Q: A lone histidine sits among the many charged side chains of a helical site on the target, a DUF305 domain-containing protein from Actinomycetota.

The target sequence is: MISPSSFRQLLVLVLAAASISACTAETPERAKVNVVQPGAPGQGSKVLLADEVPSSDGREYTDADVRFMQGMIRHHSQALRMTALVAGRSESKDLPRFAKRIEISQQDEIDQMVRWLRARLQQVPSVGSGAGHDHGGGELMPGMLSEEQFAELEQAKGAPFDRLFYEYMIQHHLGALTMVERLFGDGGGEESEINQFVAHVDADQRIEIDRMRTLLAEQ

The starting minibinder, 89 residues long, is: MMDELFEEFLDLIAEKLGDESPLADPEDRAFALRRLAIQRDRSSPGPGKTFRDVVETPGMKRKMREMLGLSEEEYERLVDEFEEMERRR

This is the structural model for those sequences.
């Protein structure tokens, strides 16, 4: 993977940000007040407030990390809606078994993302039947099926269903890889827990894409 | 190493479940090994992870049971049996 090394320039500019001026340190009840000087070996002292605890590796999560986790939960939730269609529609031996593996891996990843967000007091998105809907005209995340595409898949059966499922799930997985790429491009993915998680998601998506391409070619 | 323990554990399960088990399929076996490796790699507080710490995680139990068609009691019995086998080496 390409490793962009321009990260240090952004950290210097952010240090001067007004986040320090937003702090009203006279109130002991100001939870989550962080006074951190990023990237500054010997650049002065830092003061840690009562509820400020660095991660075990010292790197902080970012807003990009939070948005990624929230978006990926919704993204994975659509994949689970797709695998739920398989049992009543596929007549092959391969797809139901493979879809079960996707269901297991994607649900586990959702569970991890939910735990990561809750541990950091961040909102966990709703993943009901409305997950993946535009919000009155909002943009689809990369690779997400539109309502029309999902309806097309939902109405298909037999071999046509299998072909559409593989094609749309490949599209969906490639979208997840795009989201991973954008996370790193936005300066996220550096906190140790999300870094390890995202590496596993990326690898799982690629393994599953390769398998689906093989199965699709065998149609 | 822990990867070897995972392989031996899956071998024990495959032996107990027989030729009709999902672990007879190389792709299902590879999938299971990957889930175990990912669970080992996840951050956890405190000392390094043991084999039992990995395979008895509630999420790992759910994944294995779902894949293999095992009850929670059956899965736990297999873990106990595997550890007893390892203790005798």
């Amino acid at each position: 993977m390409i490793s962009p090394s321009s990260f240090r320039q952004l950290l210097v500019l952010v240090l001067a940000a007004a986040s320090i001026s937003a702090c009203t340190a006279e109130t002991p009840e100001r939870a989550k007040v962080n006074v951190v000087q990023p990237g500054a070996p010997g650049q002065g002292s830092k003061v840690l407030l009562a509820d400020e605890v660095p991660s075990s590796d010292g790197r902080e999560y970012t807003d990009a990390d939070v948005r990624f986790m929230q978006g990926m939960i919704r993204h994975h939730s659509q994949a689970l809606r797709m695998t739920a269609l398989v049992a009543g529609r596929s007549e092959s031996k391969d797809l139901p078994r493979f879809a079960k593996r996707i269901e297991i891996s994607q649900q586990d990843e959702i569970d991890q993302m939910v735990r990561w967000l809750r541990a950091r007091l961040q909102q966990v998105p709703s993943v009901g039947s409305g997950a993946g809907h535009d919000h009155g005209g909002g943009e689809l995340m990369p690779g997400m099926l539109s309502e029309e595409q999902f309806a097309e898949l939902e109405q298909a059966k037999g071999a046509p269903f299998d072909r559409l499922f593989y094609e749309y799930m490949i599209q969906h997985h490639l979208g997840a890889l795009t989201m991973v790429e954008r996370l790193f491009g936005d300066g996220g993915g550096e906190e140790s827990e999300i870094n390890q998680f995202v590496a596993h998601v990326d690898a799982d998506q690629r393994i599953e894409i390769d398998r689906m391409r093989t199965l699709l070619a065998e149609q | 190493m822990m990867d070897e323990l995972f392989e031996e554990f899956l071998d024990l399960i495959a032996e107990k479940l027989g030729d009709e088990s999902p672990l007879a399929d190389p792709e299902d076996r590879a999938f299971a090994l990957r889930r175990l490796a990912i669970q080992r790699d996840r951050s956890s507080p405190g000392p390094g992870k043991t084999f039992r710490d990995v395979v008895e995680t509630p999420g790992m139990k759910r994944k294995m049971r779902e894949m293999l068609g095992l009850s929670e009691e059956e899965y736990e019995r297999l873990v106990d049996e595997f550890e007893e086998m390892e203790r005798r080496r």

How do the two meet?

A: Every structure and binding change here is a computational prediction, not an observation. The binder's second helix runs from the target's basic R97, R101 and R211, past I104 and the acidic D204, to that histidine, H200. Its fourth helix reaches target K100, I104, D108 and D111.

Q: What change in predicted affinity results from the binder substitutions M60→Q + E72→L?

A: Predicted affinity falls sharply, and no reliable bound arrangement emerges. Neither M60 in helix 4 nor E72 in helix 5 touches the target steadily beforehand, so the contacts do not explain the loss.

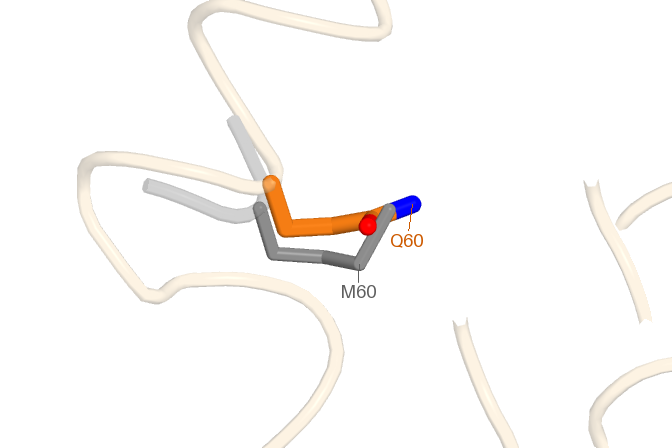
M60→Q on the earlier pose, with the old side chain gray and the new one orange; target residues, blue in close-ups, are too distant to appear here. The close-ups each come from a single predicted structure, whose polar contacts are dashed; the text goes by what most predictions agree on, which may be fewer bonds.

Q: How does R34→K + D41→I fare against the starting design?

A: It is predicted to fare far worse, with no dependable pose. In helix 2, R34 forms a salt bridge with target D204 and rests against I207, while binder D41 makes a backbone hydrogen bond to target Q196. Lysine keeps the charge but lacks arginine's broad hydrogen-bonding tip, though either substitution could be responsible.

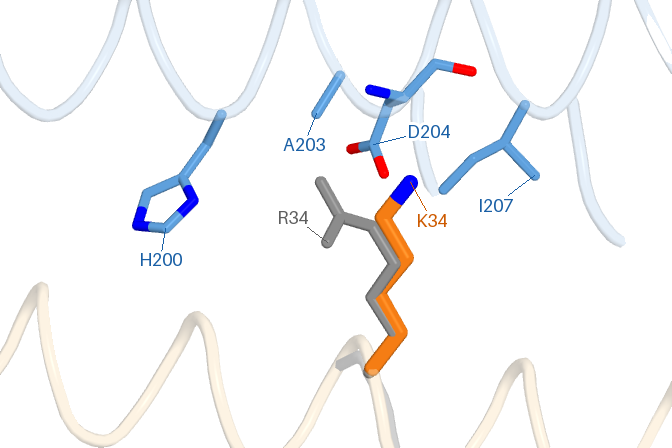
R34→K on the earlier pose, with target H200, A203, D204 and I207.

Q: Is the D41→E mutant predicted to be the better binder?

A: No, it is predicted to be far worse, and its placement is uncertain. The charge is unchanged, so the extra methylene may fit poorly where the binder approaches target Q196.

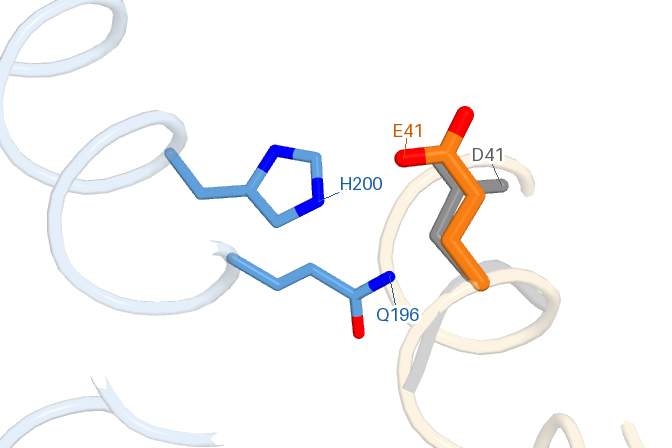
D41→E on the earlier pose, beside target Q196 and H200.

Q: Does Q39→V + R40→Q leave affinity intact?

A: No, predicted affinity drops steeply, leaving no convincing complex. Neither original residue has a steady target partner. Both lie in helix 2, and branched valine favors helices less than glutamine does, so a disturbed helix is one possible cause.

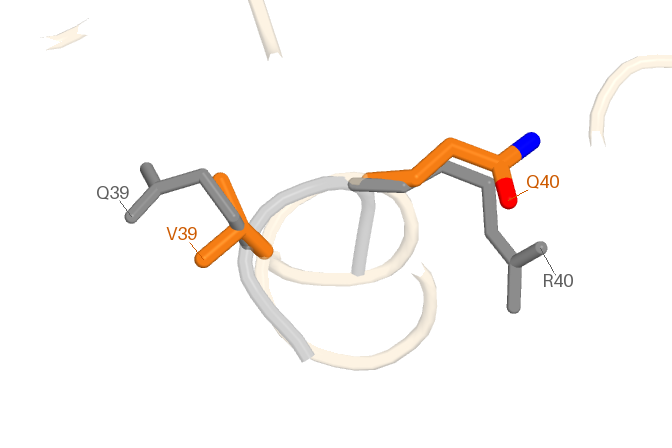
Q39→V + R40→Q on the earlier pose, with no target residue near enough to draw.

Q: What does R62→E do to predicted affinity?

A: It rises greatly, making this the best design so far. In helix 4, R62 forms a salt bridge with target D111, whereas E62 has no lasting contact. The pose shifts, and binder D41 gains a hydrogen bond to target H200. Giving up the bridge may let the binder settle more favorably overall.

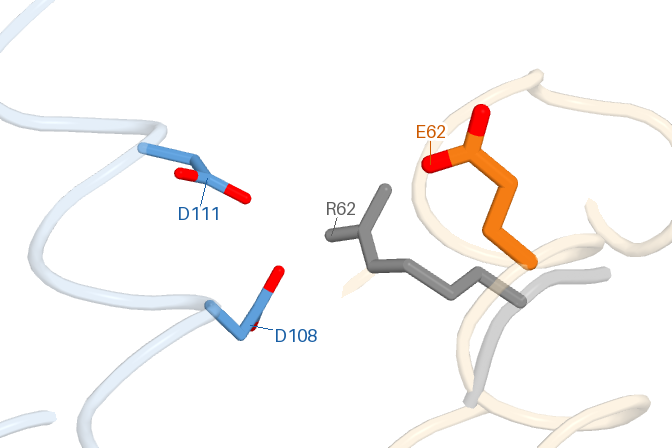
R62→E with target D108 and D111.

Q: With E62 carried forward, how does D25→Y fare?

A: It fares worse in the prediction. The loop residue D25 both lies against target R97 and pairs with its charge. Tyrosine preserves only the packing, which suggests that the negative charge is useful here.

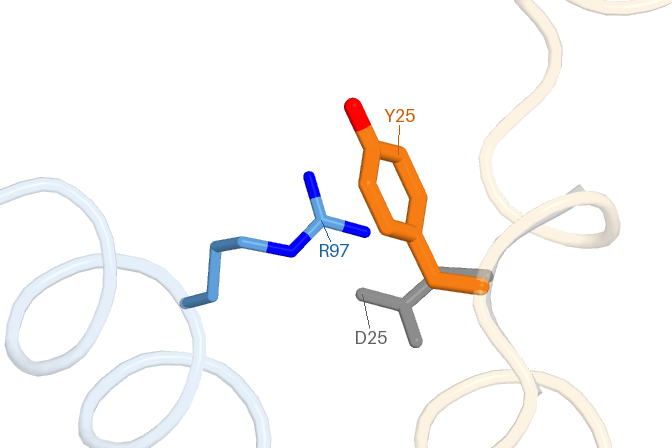
D25→Y beside target R97.

Q: Is E27→Y + F31→V expected to bind better?

A: No, it is expected to bind far worse, and it cannot be placed with confidence. In helix 2, E27 bridges to target R101 and R211, while binder F31 nestles against target R101, I104 and S105. The mutant removes an acid and shrinks a broad nonpolar side chain, and their shares of the loss cannot be separated.

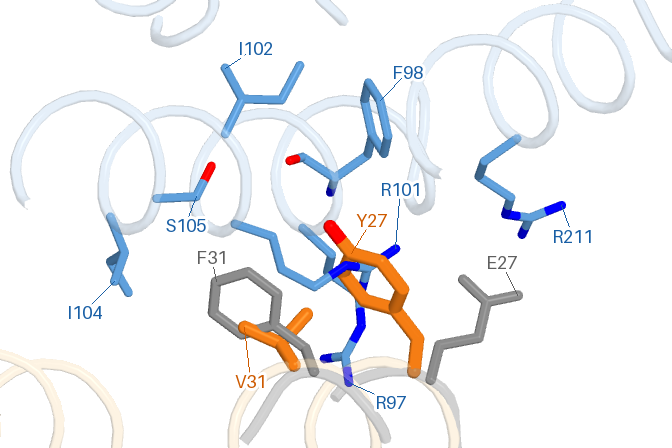
E27→Y + F31→V on the earlier pose, with target residues including R101, I104, S105 and R211.

Q: Is affinity preserved with D28→N + R34→F?

A: No, modelled affinity drops heavily, with no trustworthy pose. Binder D28, in helix 2, normally pairs with target R97 and R101, and binder R34 with target D204. Both replacements are neutral, so either loss of charge pairing could matter.

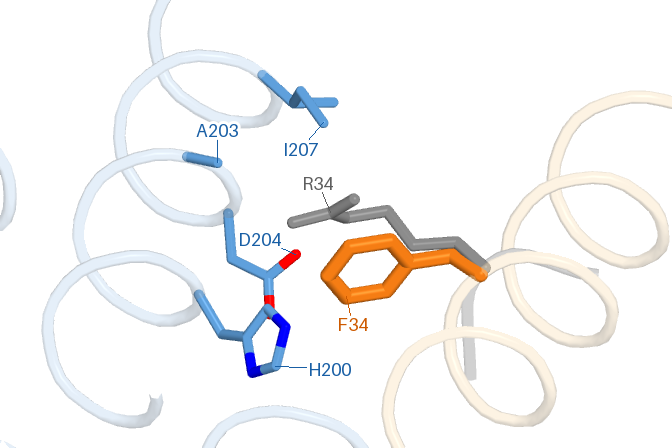
R34→F on the earlier pose, with target H200, A203, D204 and I207.

Q: How does predicted affinity change with R34→H alone?

A: It falls. Histidine hydrogen-bonds to target D204, but the salt bridge and the contact with target I207 disappear. The binder also shifts, and its D41 loses both bonding and packing with target H200. Arginine's reach and charge seem to suit this spot better than a short, mostly neutral ring.

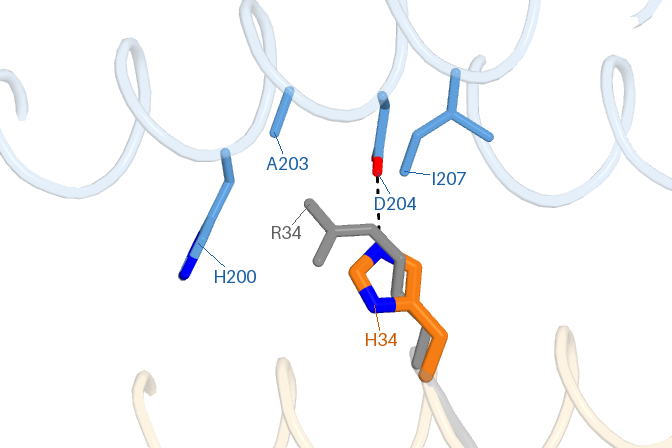
R34→H with target H200, A203, D204 and I207.

Q: How does D28→N fare by itself?

A: It is predicted to fare far worse, without a well-defined complex. Asparagine is nearly the size of aspartate but cannot form its salt bridges to target R97 and R101, so charge is the likely requirement. This substitution alone could account for the result of D28→N + R34→F.

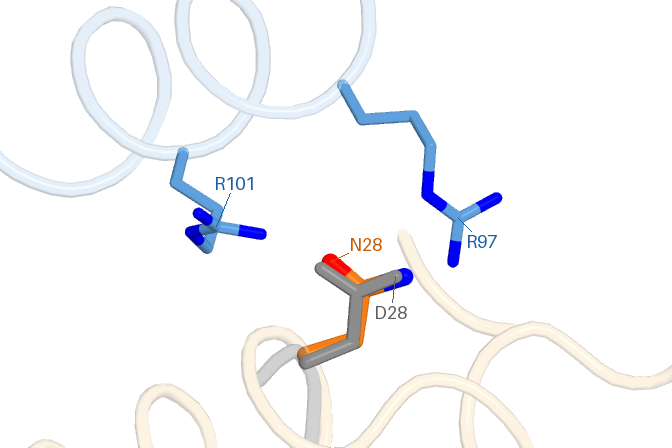
D28→N on the earlier pose, beside target R97 and R101.

Q: Is F31→W predicted to make a better binder?

A: No, it is predicted to be comparable, so F31 stays. Tryptophan still leans on target R101 and I104, loses S105 and adds a hydrogen bond to the R101 backbone. As the pose moves, binder R42 gains a hydrogen bond to target Q112, binder M67 meets target R101, and binder E66 trades packing against target K100 for I104. Binder D41 loses its hydrogen bond to target H200. The gains and losses appear to cancel.

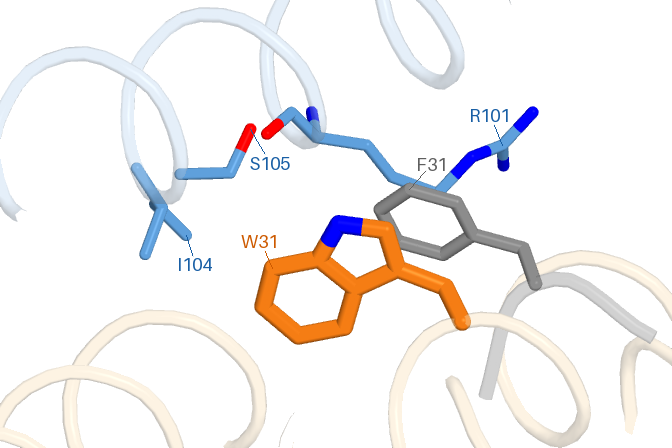
F31→W with target R101, I104 and S105.

Q: Does R34→Y + D41→Y leave affinity intact?

A: No, computed affinity is far lower, and the binder has no reliable placement. Bulky rings replace the arginine that pairs with target D204 and the aspartate that engages target Q196 and H200. Both positions are sensitive to single substitutions, so either may contribute.

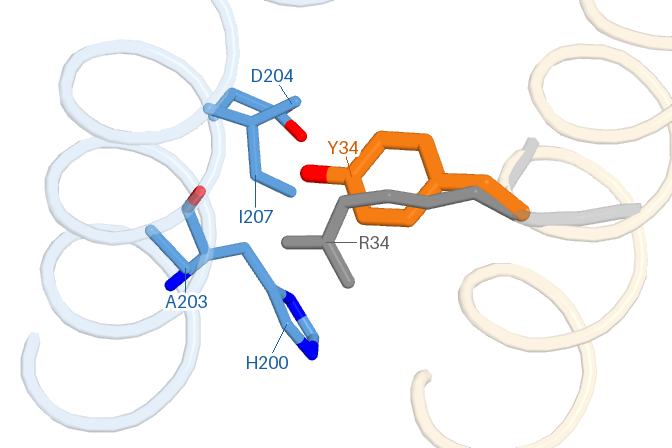
R34→Y on the earlier pose, with target H200, A203, D204 and I207.

Q: Describe the change in predicted affinity from D28→E + R35→M.

A: It falls a long way, and no credible pose remains. Glutamate keeps the charge facing target R97 and R101 but lengthens its reach, while methionine cannot reproduce the salt bridge from binder R35 to target D204. Spacing, lost charge or both could be the cause.

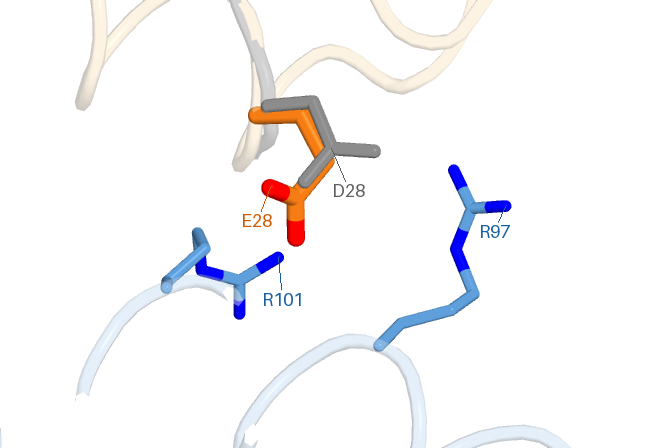
D28→E on the earlier pose, beside target R97 and R101.

Q: How does G46→I + K49→I compare with the best design so far?

A: It is predicted to fare better, and both substitutions join E62. These loop positions have no steady target contact before or after. The pose shifts, perhaps because the loop's shape changes, but the contacts offer no explanation.

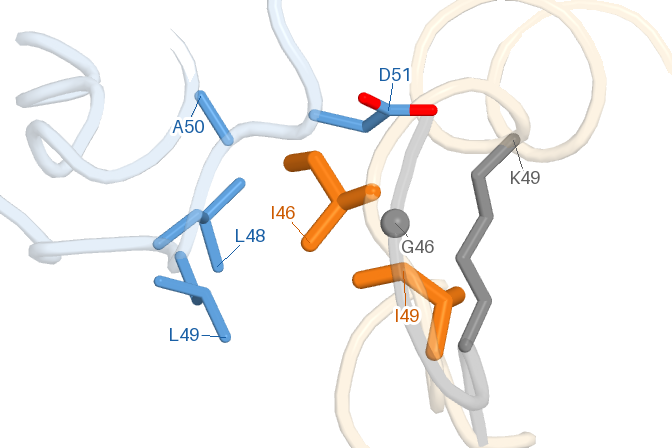
G46→I + K49→I, with the old binder laid onto the new pose, near target L48, L49, A50 and D51.

Q: Is the mutant that adds P45→S + T57→E predicted to bind better?

A: Yes, it is predicted better and becomes the best design so far. Neither loop position holds the target steadily in either form. The binder repositions and its E66 gains packing against target I104, suggesting an indirect benefit that cannot be assigned to one substitution.

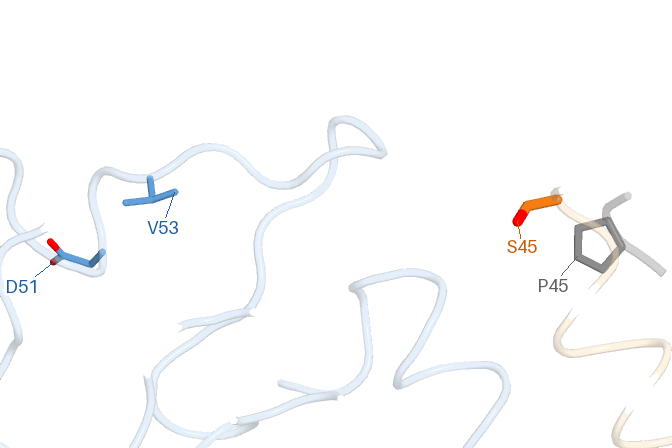
P45→S near target D51 and V53.

Q: Does that design keep its affinity with R42→S?

A: No, predicted affinity drops. From helix 2, R42 forms a salt bridge with target D108 and lies along Q112, whereas serine only grazes target Q196. The pose changes, and binder D41 loses its hold on target H200. A long, positive side chain probably helps secure this end of the helix.

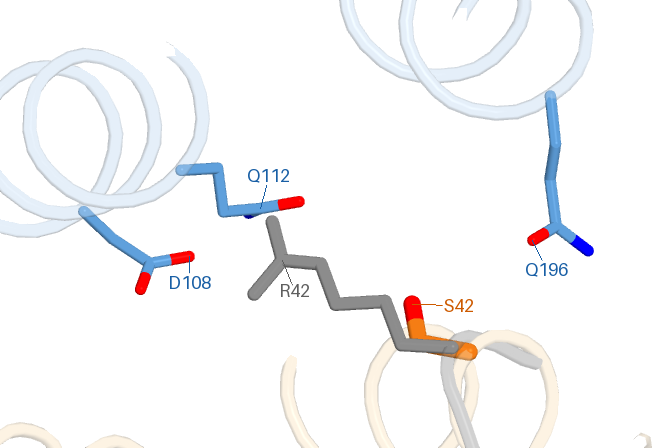
R42→S with target D108, Q112 and Q196.

Q: What happens to predicted affinity with R34→Y + K63→T?

A: It falls sharply. Tyrosine touches target I207 and hydrogen-bonds to D204, but lacks arginine's salt bridge there and its bond to the target's H200 backbone. In helix 4, threonine keeps lysine's contact with target I104 but not with D108. In the shifted pose, binder R35 picks up target S105 and a salt bridge to D108, while binder D41 stops resting against target H200. The new contacts apparently cannot repay two lost charge pairs, though neither substitution is isolated.

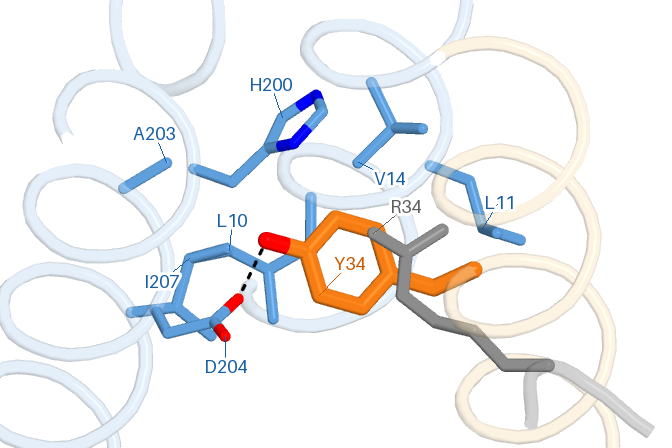
R34→Y with target residues including H200, A203, D204 and I207.

Q: Which design comes out best overall?

A: The one carrying P45→S + G46→I + K49→I + T57→E + R62→E. It is predicted to bind far better than the start, with a confidently modelled interface, although none of those five residues contacts the target steadily.

Its sequence is: MMDELFEEFLDLIAEKLGDESPLADPEDRAFALRRLAIQRDRSSSIPGITFRDVVEEPGMKEKMREMLGLSEEEYERLVDEFEEMERRR

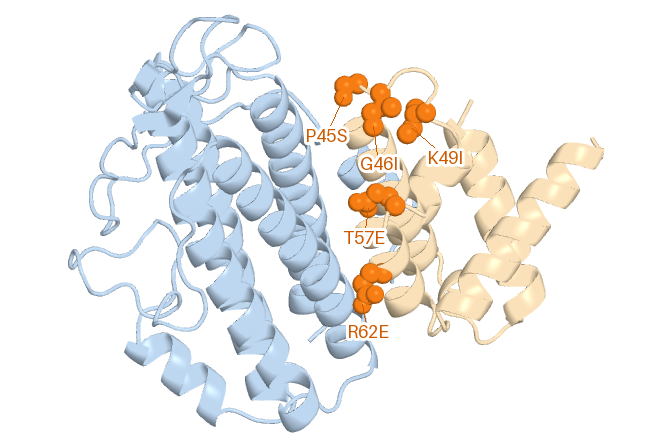
The whole final complex, with the target pale blue, the binder pale orange and side chains that differ from the start as orange spheres.

Q: What does this target want from a binder?

A: The predictions favor a helix whose charges complement the site. Binder acids D25, E27 and D28 face the target's R97, R101 and R211 cluster. Long, positive side chains meet the target's acids, with binder R34 and R35 at target D204, and binder R42 and K63 at target D108. Single substitutions support binder D25, D28, R34 and R42 most directly.

Between those groups, the predictions accept either phenylalanine or tryptophan at binder position 31, over target R101 and I104. Binder K63, E66 and M67 also cover target I104, and E66 pairs with target K100. At target H200, the favored design places binder I38 and a short aspartate at 41.

The changes to avoid, on these predictions, are neutralizing the charge pairs along helix 2 and the preceding loop, putting a ring in place of binder R34, and lengthening binder D41. Not every salt bridge helps, however: at binder position 62, the predictions prefer a glutamate with no target partner to an arginine paired with target D111.